The starting design was a 68-residue helical minibinder, modelled against a TetR-family transcriptional regulator from Enterobacterales. Every structure and binding effect described here was computed, not measured.

Target: MMSPSHDAAHDGKDTQHRILEAALEVILDHGVRGATYRKIAQQAGLSPGTLTYRYSSIELLLNNAFVYMVDGISQAFRVRLKQAKDIDSAREAVVDLICGDIWATPRHLTLSFELYALASRKEEYRLILQEWMTRSRKSLHLHFNIATACSLDAMIEGYTIHNYLNDDAVSREDILNTVIKLTS

Starting design: MSFREFLERALERNPDFRRYYEELYRRFGDSFYGNIEYLFNWSKDWNTEEQTESYLTRYQRRFIKSLQ

A model of the two together, with the target as the first chain:
């Protein structure tokens, strides 16, 4: 027998999301090294036993927490790009991904830096980043060929990080001009 | 398709997936089933069944290596 009963598989989705969201908040506040069952349980308003029952290792929990974050961001990318109906609106969608708050918030960027640091040393986290890039490029490919989608994906990441780190952000107008050049 | 249907097919047709899954399930039980189900649901909206199976096979292999 290598699967649970039906009841066990169904009941926990809201609790699962509470645990994963709490794990991300603990990582944000304390870094990955400070993420423990006790801190995550306290953040989620759950017992540590509830966490250890669902996640028999902290490594499973943390991996799933980053998957949860990437899933949310990837879905938001797809939603925004699906709203675009022509090349001009697709270009505006790309600018919104850089300049808006869809993913480019201090919270998401800080958590992403934690994920990048893990992925530099651990292959299971590198797989998360690879899947993230694949999903971003698939969403851009709704409007742009594959080569252009790859270039846009790199540009989105670069401008977002630079504008987060620098006092003088590159303007929306200048970013749009660059997007137009890459998509002509 | 459901995760249970996917899992049954992968266990039947993919010896590497089966070997890794049996080891991890023996060690972690239902917690691992839930973990791999989560990753399946994460993958299925974006990938073909074959791509999902390949991803989950690689994930399991690397998870086993991380335990050593």
């Amino acid at each position: 027998m290598m699967s649970p009963s039906h009841d066990a598989a169904h009941d926990g989705k809201d609790t699962q999301h509470r645990i994963l969201e709490a794990a991300l908040e603990v990582i944000l506040d304390h870094g990955v090294r400070g993420a423990t069952y006790r801190k995550i349980a306290q953040q989620a308003g759950l017992s540590p036993g509830t966490l250890t029952y669902r996640y028999s290792s902290i490594e499973l929990l943390l991996n799933n927490a980053f998957v949860y974050m990437v899933d949310g961001i990837s879905q938001a990318f797809r939603v925004r790009l699906k709203q675009a109906k022509d090349i001009d609106s697709a270009r505006e969608a790309v600018v919104d991904l850089i300049c808006g708050d869809i993913w480019a918030t201090p919270r998401h960027l800080t958590l992403s830096f934690e994920l990048y640091a893990l992925a530099s040393r651990k292959e299971e986290y590198r797989l998360i980043l690879q899947e993230w890039m694949t999903r971003s490029r698939k969403s851009l490919h709704l409007h742009f060929n594959i080569a252009t989608a790859c270039s846009l994906d790199a540009m989105i990441e670069g401008y977002t990080i630079h504008n987060y780190l620098n006092d003088d952000a590159v303007s929306r107008e200048d970013i749009l001009n660059t997007v137009i050049k890459l998509t002509s | 398709m459901s995760f249970r249907e996917f899992l049954e097919r992968a266990l039947e047709r993919n010896p590497d997936f089966r070997r890794y899954y049996e080891e991890l399930y023996r060690r972690f039980g239902d917690s691992f089933y839930g973990n791999i189900e989560y990753l399946f649901n994460w993958s299925k909206d974006w990938n073909t069944e074959e791509q999902t199976e390949s991803y989950l096979t690689r994930y399991q292999r690397r998870f086993i290596k991380s335990l050593q």

The binder's third helix lay across the target, setting Y38 among target residues L20, V67 and Y68, and W42 between V67 and R135. In the following loop, binder W46 reached target S74, R78 and R135. The fourth helix rested near target E123 and L127, while the first two met the target's N-terminal end.

## Mutant 1: S31→A and Y38→M

In the third helix, S31 hydrogen-bonded to the target backbone at R54 and S56, and Y38 touched target Q16, L20, N64, V67 and Y68. Replacing both was predicted to be harmless, and the start remained the working design. A31 lost the hydrogen bonds, but M38 kept all of tyrosine's partners except Q16. Methionine was probably long and hydrophobic enough to stand in for the ring.

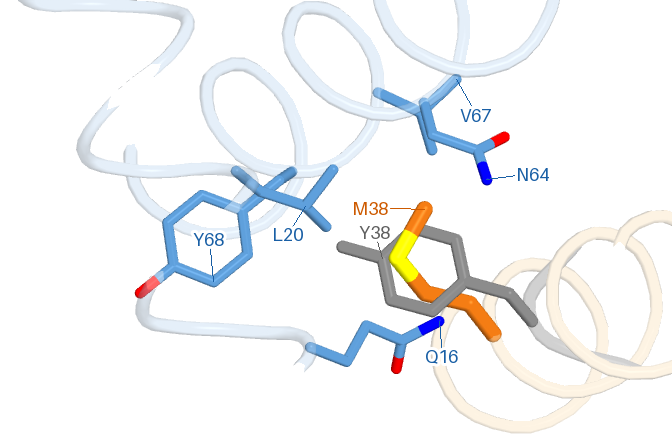
Y38→M, with the old side chain in gray, the new one in orange, and target Q16, L20, N64, V67 and Y68 in blue. Here and below, any dashes link polar atoms that lie close in one sampled model; the text counts only contacts that most of the models share.

## Mutant 2: R4→E and R62→A

R4, in the first helix, hydrogen-bonded to target S3. R62, in the fourth, formed a salt bridge with target E123 and leaned on L127. The modelled interaction got much stronger, and this became the working design. E4 had no stable partner, while A62 sat against target E123 and E124. A small side chain may have let the helix settle better, though either mutation could account for the gain.

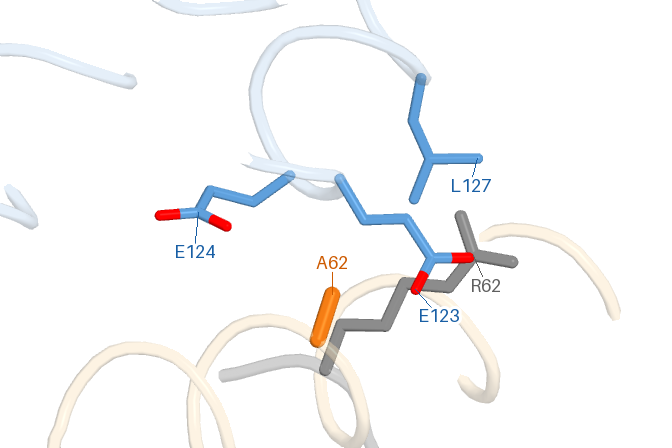
R62→A beside target E123, E124 and L127.

## Mutant 3: W42→V and F63→L

W42 spread from the third helix over target V67, V70, D71, I128, E131 and R135, while F63, in the fourth, touched E59 and L60. The pair was predicted to stabilize the complex and was carried forward. V42 touched only target V67 and D71, and L63 only L60. Binder W46 and Y55 picked up target Q75 and E131, respectively, but the contacts do not clearly explain the improvement.

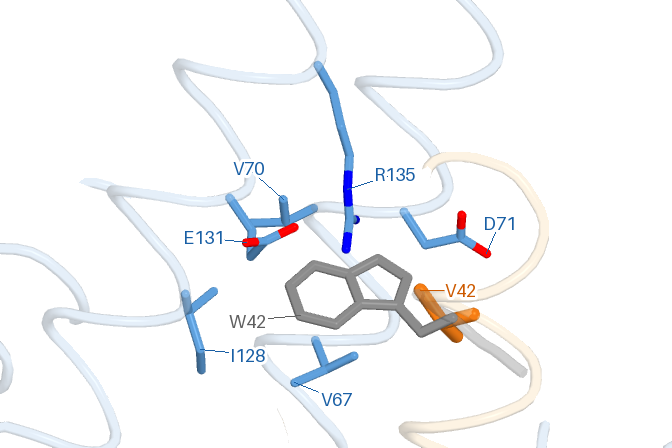
W42→V among target V67, V70, D71, I128, E131 and R135.

## Mutant 4: S31→E and W46→I

S31 hydrogen-bonded to target R54 and S56, and loop residue W46 covered target S74, Q75, R78 and R135. These mutations were predicted to weaken binding greatly and were dropped. Of those four neighbors, I46 kept only R135. E31 still bonded to S56 but not R54, and binder Y38 lost target Q16 and L20. The longer, charged glutamate may have displaced the helix, with the branched isoleucine possibly adding to the cost.

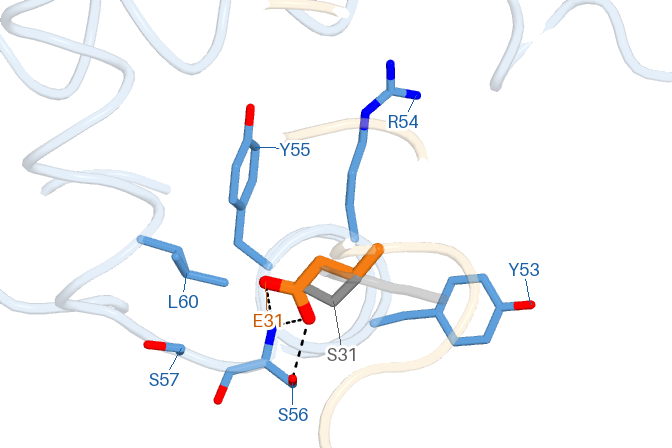
S31→E near target R54, Y55, S56, S57 and L60.

## Mutant 5: Y38→F and S43→L

Y38 occupied the patch around target L20, V67 and Y68, whereas S43, further along the same helix, had no lasting contact. Predicted binding strengthened, making this the working design. F38 kept all of tyrosine's neighbors, suggesting that the hydroxyl was dispensable. L43 now met target E131, perhaps covering the hydrocarbon part of that side chain.

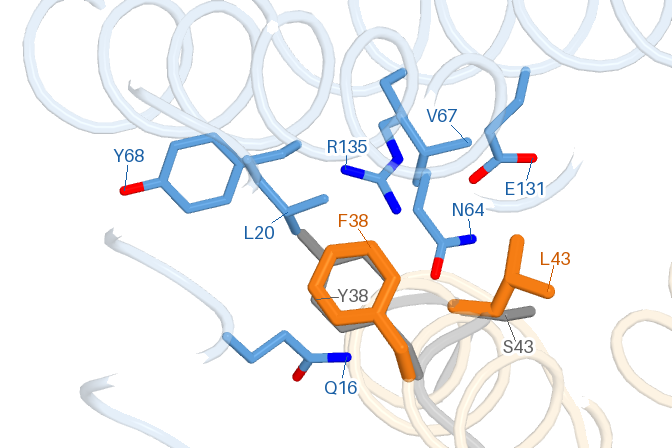
Y38→F and S43→L with target L20, V67, Y68, E131 and R135.

## Mutant 6: V42→W and Y55→F

V42 touched target V67 and D71, and the binder's Y55, in the fourth helix, rested on target L127. The modelled interaction was about as strong as before, so neither mutation was kept. W42 regained target I128 and E131, and F55 stayed on L127. The extra surface covered by tryptophan brought no apparent advantage.

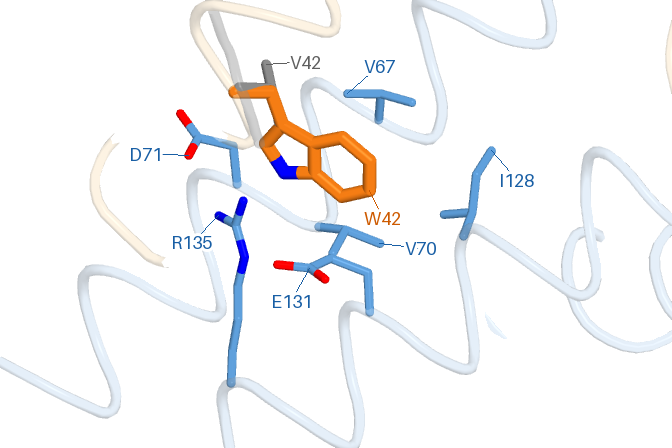
V42→W among target V67, V70, D71, I128, E131 and R135.

## Mutant 7: N35→E and F38→A

N35, in the third helix, touched target L60 and hydrogen-bonded to N64. One turn along, F38 lay against target L20, V67 and Y68. This combination was predicted to be very harmful and was set aside. E35 lost the hydrogen bond, and A38 only grazed target Q16 and N64. Vacating the hydrophobic patch was the likeliest cost, although the two effects were not separated.

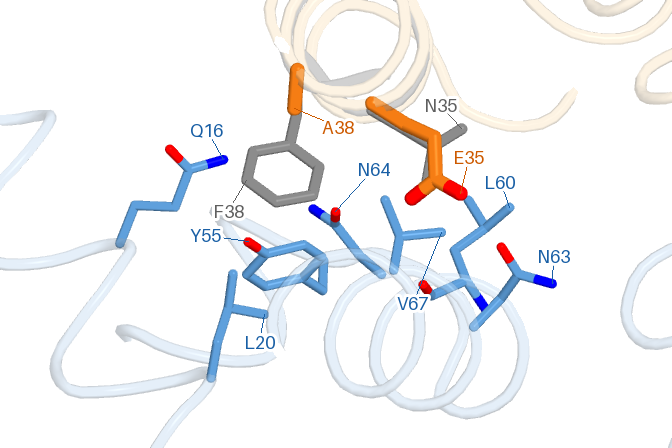
F38→A and N35→E with target Q16, L20, L60, N64 and V67.

## Mutant 8: F38→R and Q51→F

F38 filled that same hydrophobic patch, while Q51, in the fourth helix, just brushed target K138. The modelled interaction got much weaker, and the working design stood. R38 hydrogen-bonded to target N64 but lost the ring's other partners, and F51 hardly reached target E131. A charged side chain was probably a poor match for the nonpolar surface that F38 had covered.

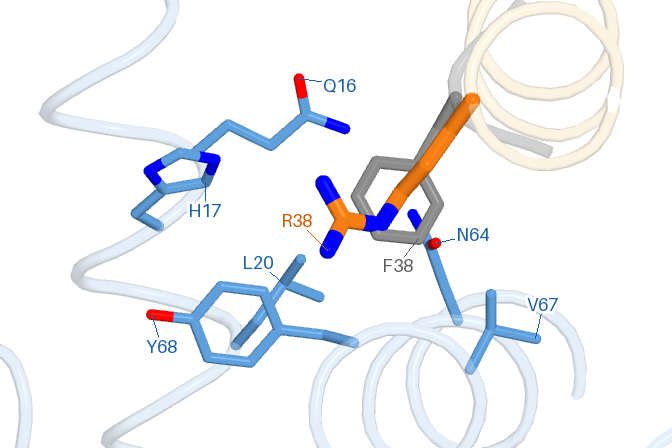
F38→R among target Q16, H17, L20, N64, V67 and Y68.

## Mutant 9: L43→W and A62→H

L43 lay against target E131, and A62 against E123 and E124. Enlarging both was predicted to destabilize the complex, and the mutant was not kept. Yet W43 added target V67, while H62 added L127 and a hydrogen bond to E123. These contacts do not explain the loss, though crowding at position 62 would fit the earlier gain when arginine was removed.

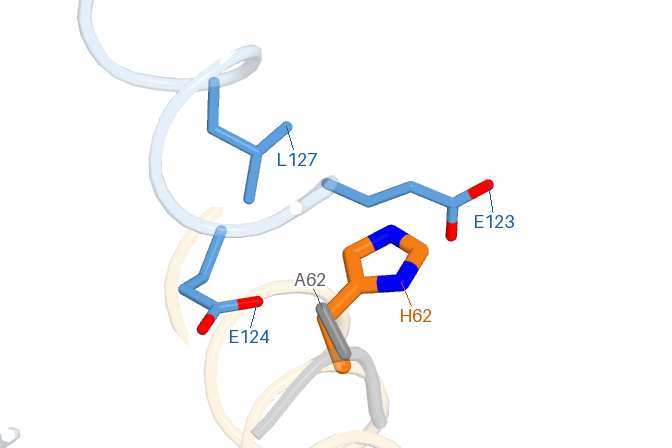
A62→H beside target E123, E124 and L127.

## Mutant 10: E49→D and Y55→F

In the binder's fourth helix, E49 had no regular partner and Y55 touched target L127. Predicted binding was essentially unchanged, and the working design stayed. D49 remained clear of the target, and F55 held on to L127. As in mutant 6, the ring seemed sufficient without its hydroxyl.

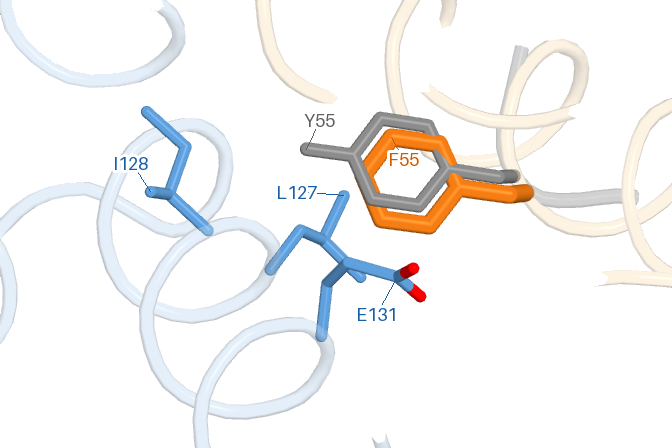
Binder Y55→F beside target L127, I128 and E131.

## Mutant 11: V42→E and Y59→H

V42 sat against target V67 and D71, and Y59, in the fourth helix, against N63 and E124. The pair was predicted to weaken binding and was discarded. E42 placed a negative charge close to target D71, while H59 made only faint contacts. Charge repulsion, looser packing by the smaller ring, or both could be responsible.

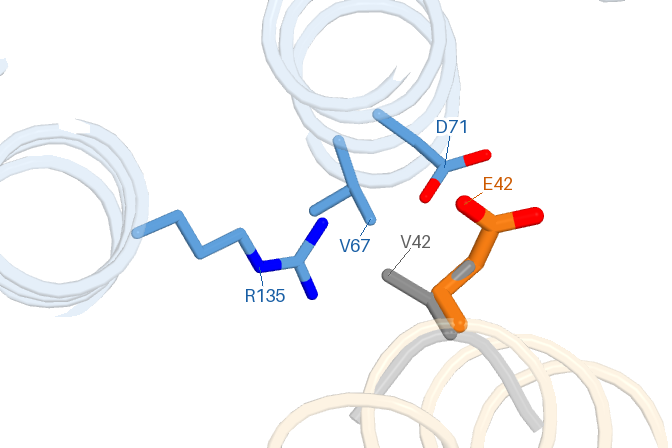
V42→E next to target V67, D71 and R135.

## Mutant 12: Y59→D and R61→V

Y59 spanned target N63 and E124, and nearby R61 skimmed E123. The mutations were predicted to destabilize the complex severely and were not adopted. The binder could not be placed reliably, so its new contacts are unknown. Plausibly, adding an acid and removing a positive charge made this helix a poor partner for the two target glutamates.

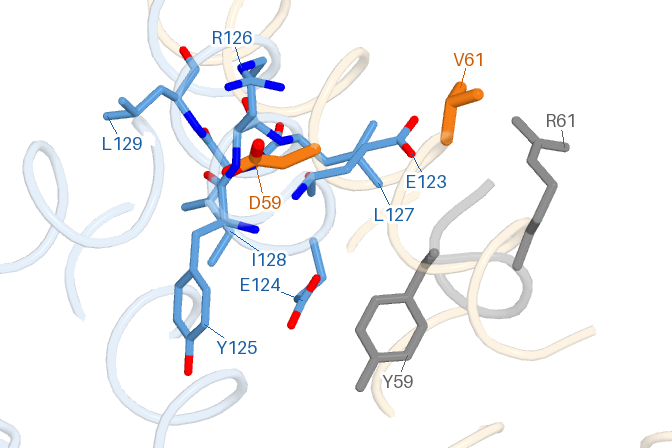
Y59→D and R61→V, laid onto the earlier design's pose, near target E123, E124 and L127.

## Mutant 13: F38→Q and L43→K

F38 covered target L20, V67 and Y68, and L43 touched E131. With both made polar, the modelled interaction became far weaker, and the working design was retained. Q38 contacted only target N64, while K43 formed a salt bridge with E131. The new polar contacts apparently could not replace the lost hydrophobic packing.

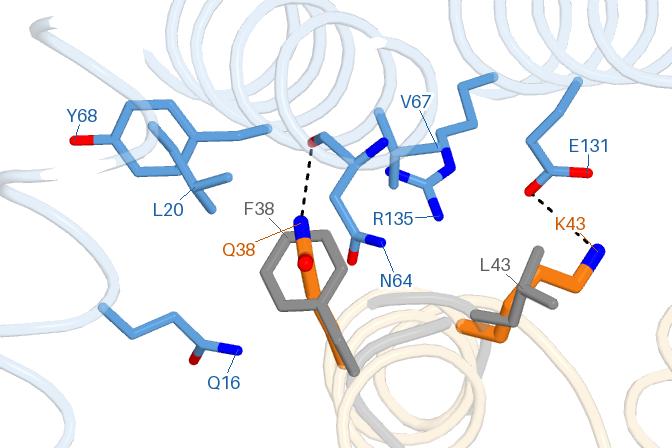
F38→Q and L43→K with target L20, N64, V67, Y68 and E131.

## Mutant 14: F28→I and F38→L

F28, in the second helix, rested on target S57 and L60, while F38 stretched from target Q16 to Y68. Swapping both rings for branched side chains was predicted to be very harmful, and neither change was kept. I28 held L60 but lost S57. L38 retained Q16, L20 and N64 but missed V67 and Y68, which methionine had reached. Reach may therefore matter as well as hydrophobicity, though I28 could share the blame.

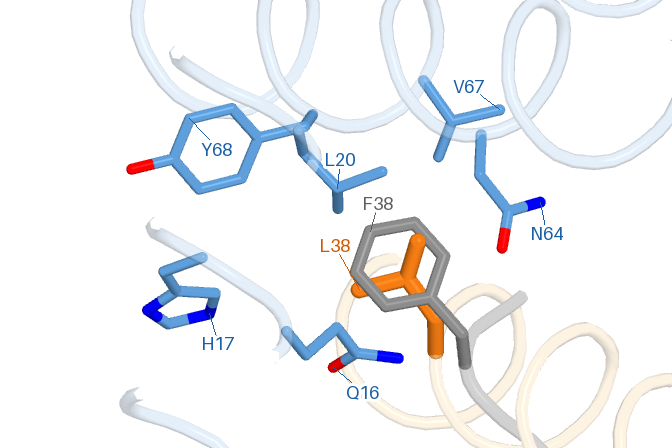
F38→L among target Q16, H17, L20, N64, V67 and Y68.

## Mutant 15: N35→T and W46→H

N35 contacted target L60 and N64, and W46 lay across S74, R78 and R135. The predicted effect was neutral, leaving the working design in place. T35 kept both partners. H46 lost S74 and R78, but hydrogen-bonded to R135 and preserved the loop's backbone bond to target K138. The new bond, which isoleucine's side chain cannot make, may have compensated for the smaller ring.

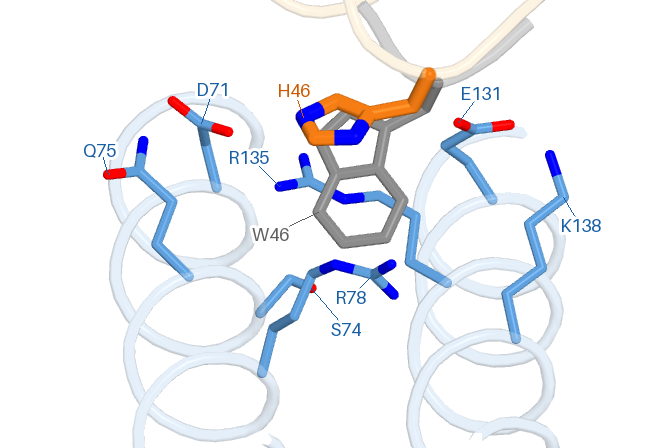
W46→H near target S74, R78, R135 and K138.

## Mutant 16: L39→A and R61→K

L39, in the third helix, touched target V67, and R61 had only a glancing contact with E123. The changes were predicted to be harmless but were not carried forward. Neither new residue consistently reached the target. Both positions seemed peripheral, perhaps because binder F38 and V42 already covered V67.

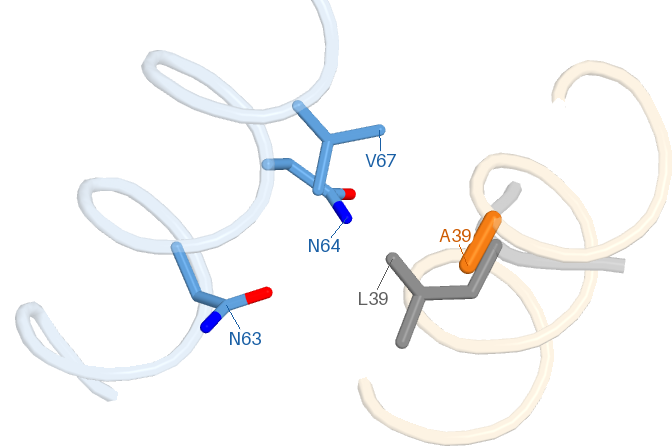
L39→A beside target N63, N64 and V67.

## Mutant 17: F38→Y and V42→F

F38 sat among target L20, V67 and Y68, with V42 alongside on V67 and D71. The modelled interaction hardly changed in strength, so the working design was kept. Y38 matched phenylalanine's contacts, and F42 extended to target V70, E131 and R135. Either ring appeared acceptable at 38, and bulk at 42 again showed no clear benefit.

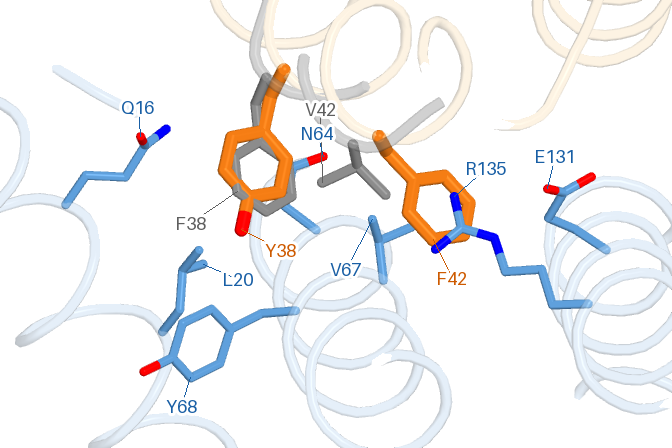
F38→Y and V42→F with target L20, V67, Y68, E131 and R135.

## What this target wants

The best design was mutant 5, predicted to bind much more strongly than the start. It carried R4→E, Y38→F, W42→V, S43→L, R62→A and F63→L.

Final design: MSFEEFLERALERNPDFRRYYEELYRRFGDSFYGNIEFLFNVLKDWNTEEQTESYLTRYQRALIKSLQ

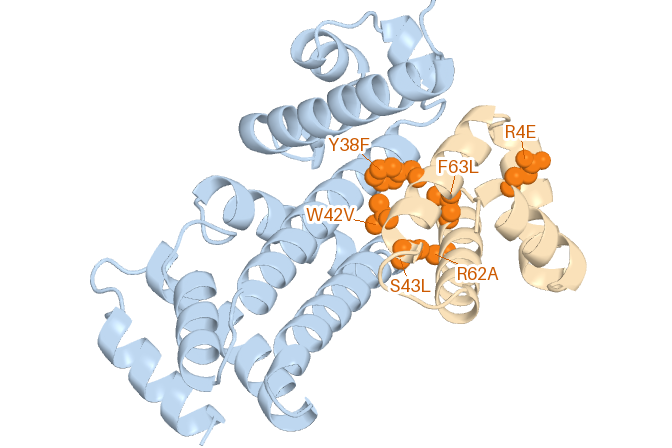
The final complex, with the target in pale blue, the binder in pale orange, and side chains that differ from the start as orange spheres.

The predictions most consistently favor a large hydrophobic side chain at binder position 38 that reaches target V67 and Y68 as well as L20. Phenylalanine, tyrosine and methionine all did so. Every mutant with alanine, arginine, glutamine or leucine there fared far worse, although mutations always came in pairs, so preferences at single positions remain inferences.

Around that anchor, the predictions favor an uncharged hydrophobic residue at 42, where valine was enough, and leucine at 43 and 63. Binder F28, a small residue at 31, and asparagine or threonine at 35 suited the target stretch from R54 to N64. In the loop, tryptophan or histidine at 46 suited target R135. Along the fourth helix, the favored arrangement was an aromatic ring at 55, tyrosine at 59 and alanine at 62, while 39 and 49 tolerated the changes tried.

The predictions argue against acidic side chains at binder positions 31, 42 and 59, the last two lying near target D71 and E124, and against adding bulk at 43 and 62 together. They also discourage trading hydrophobic packing at 38 for a hydrogen bond or a nearby salt bridge.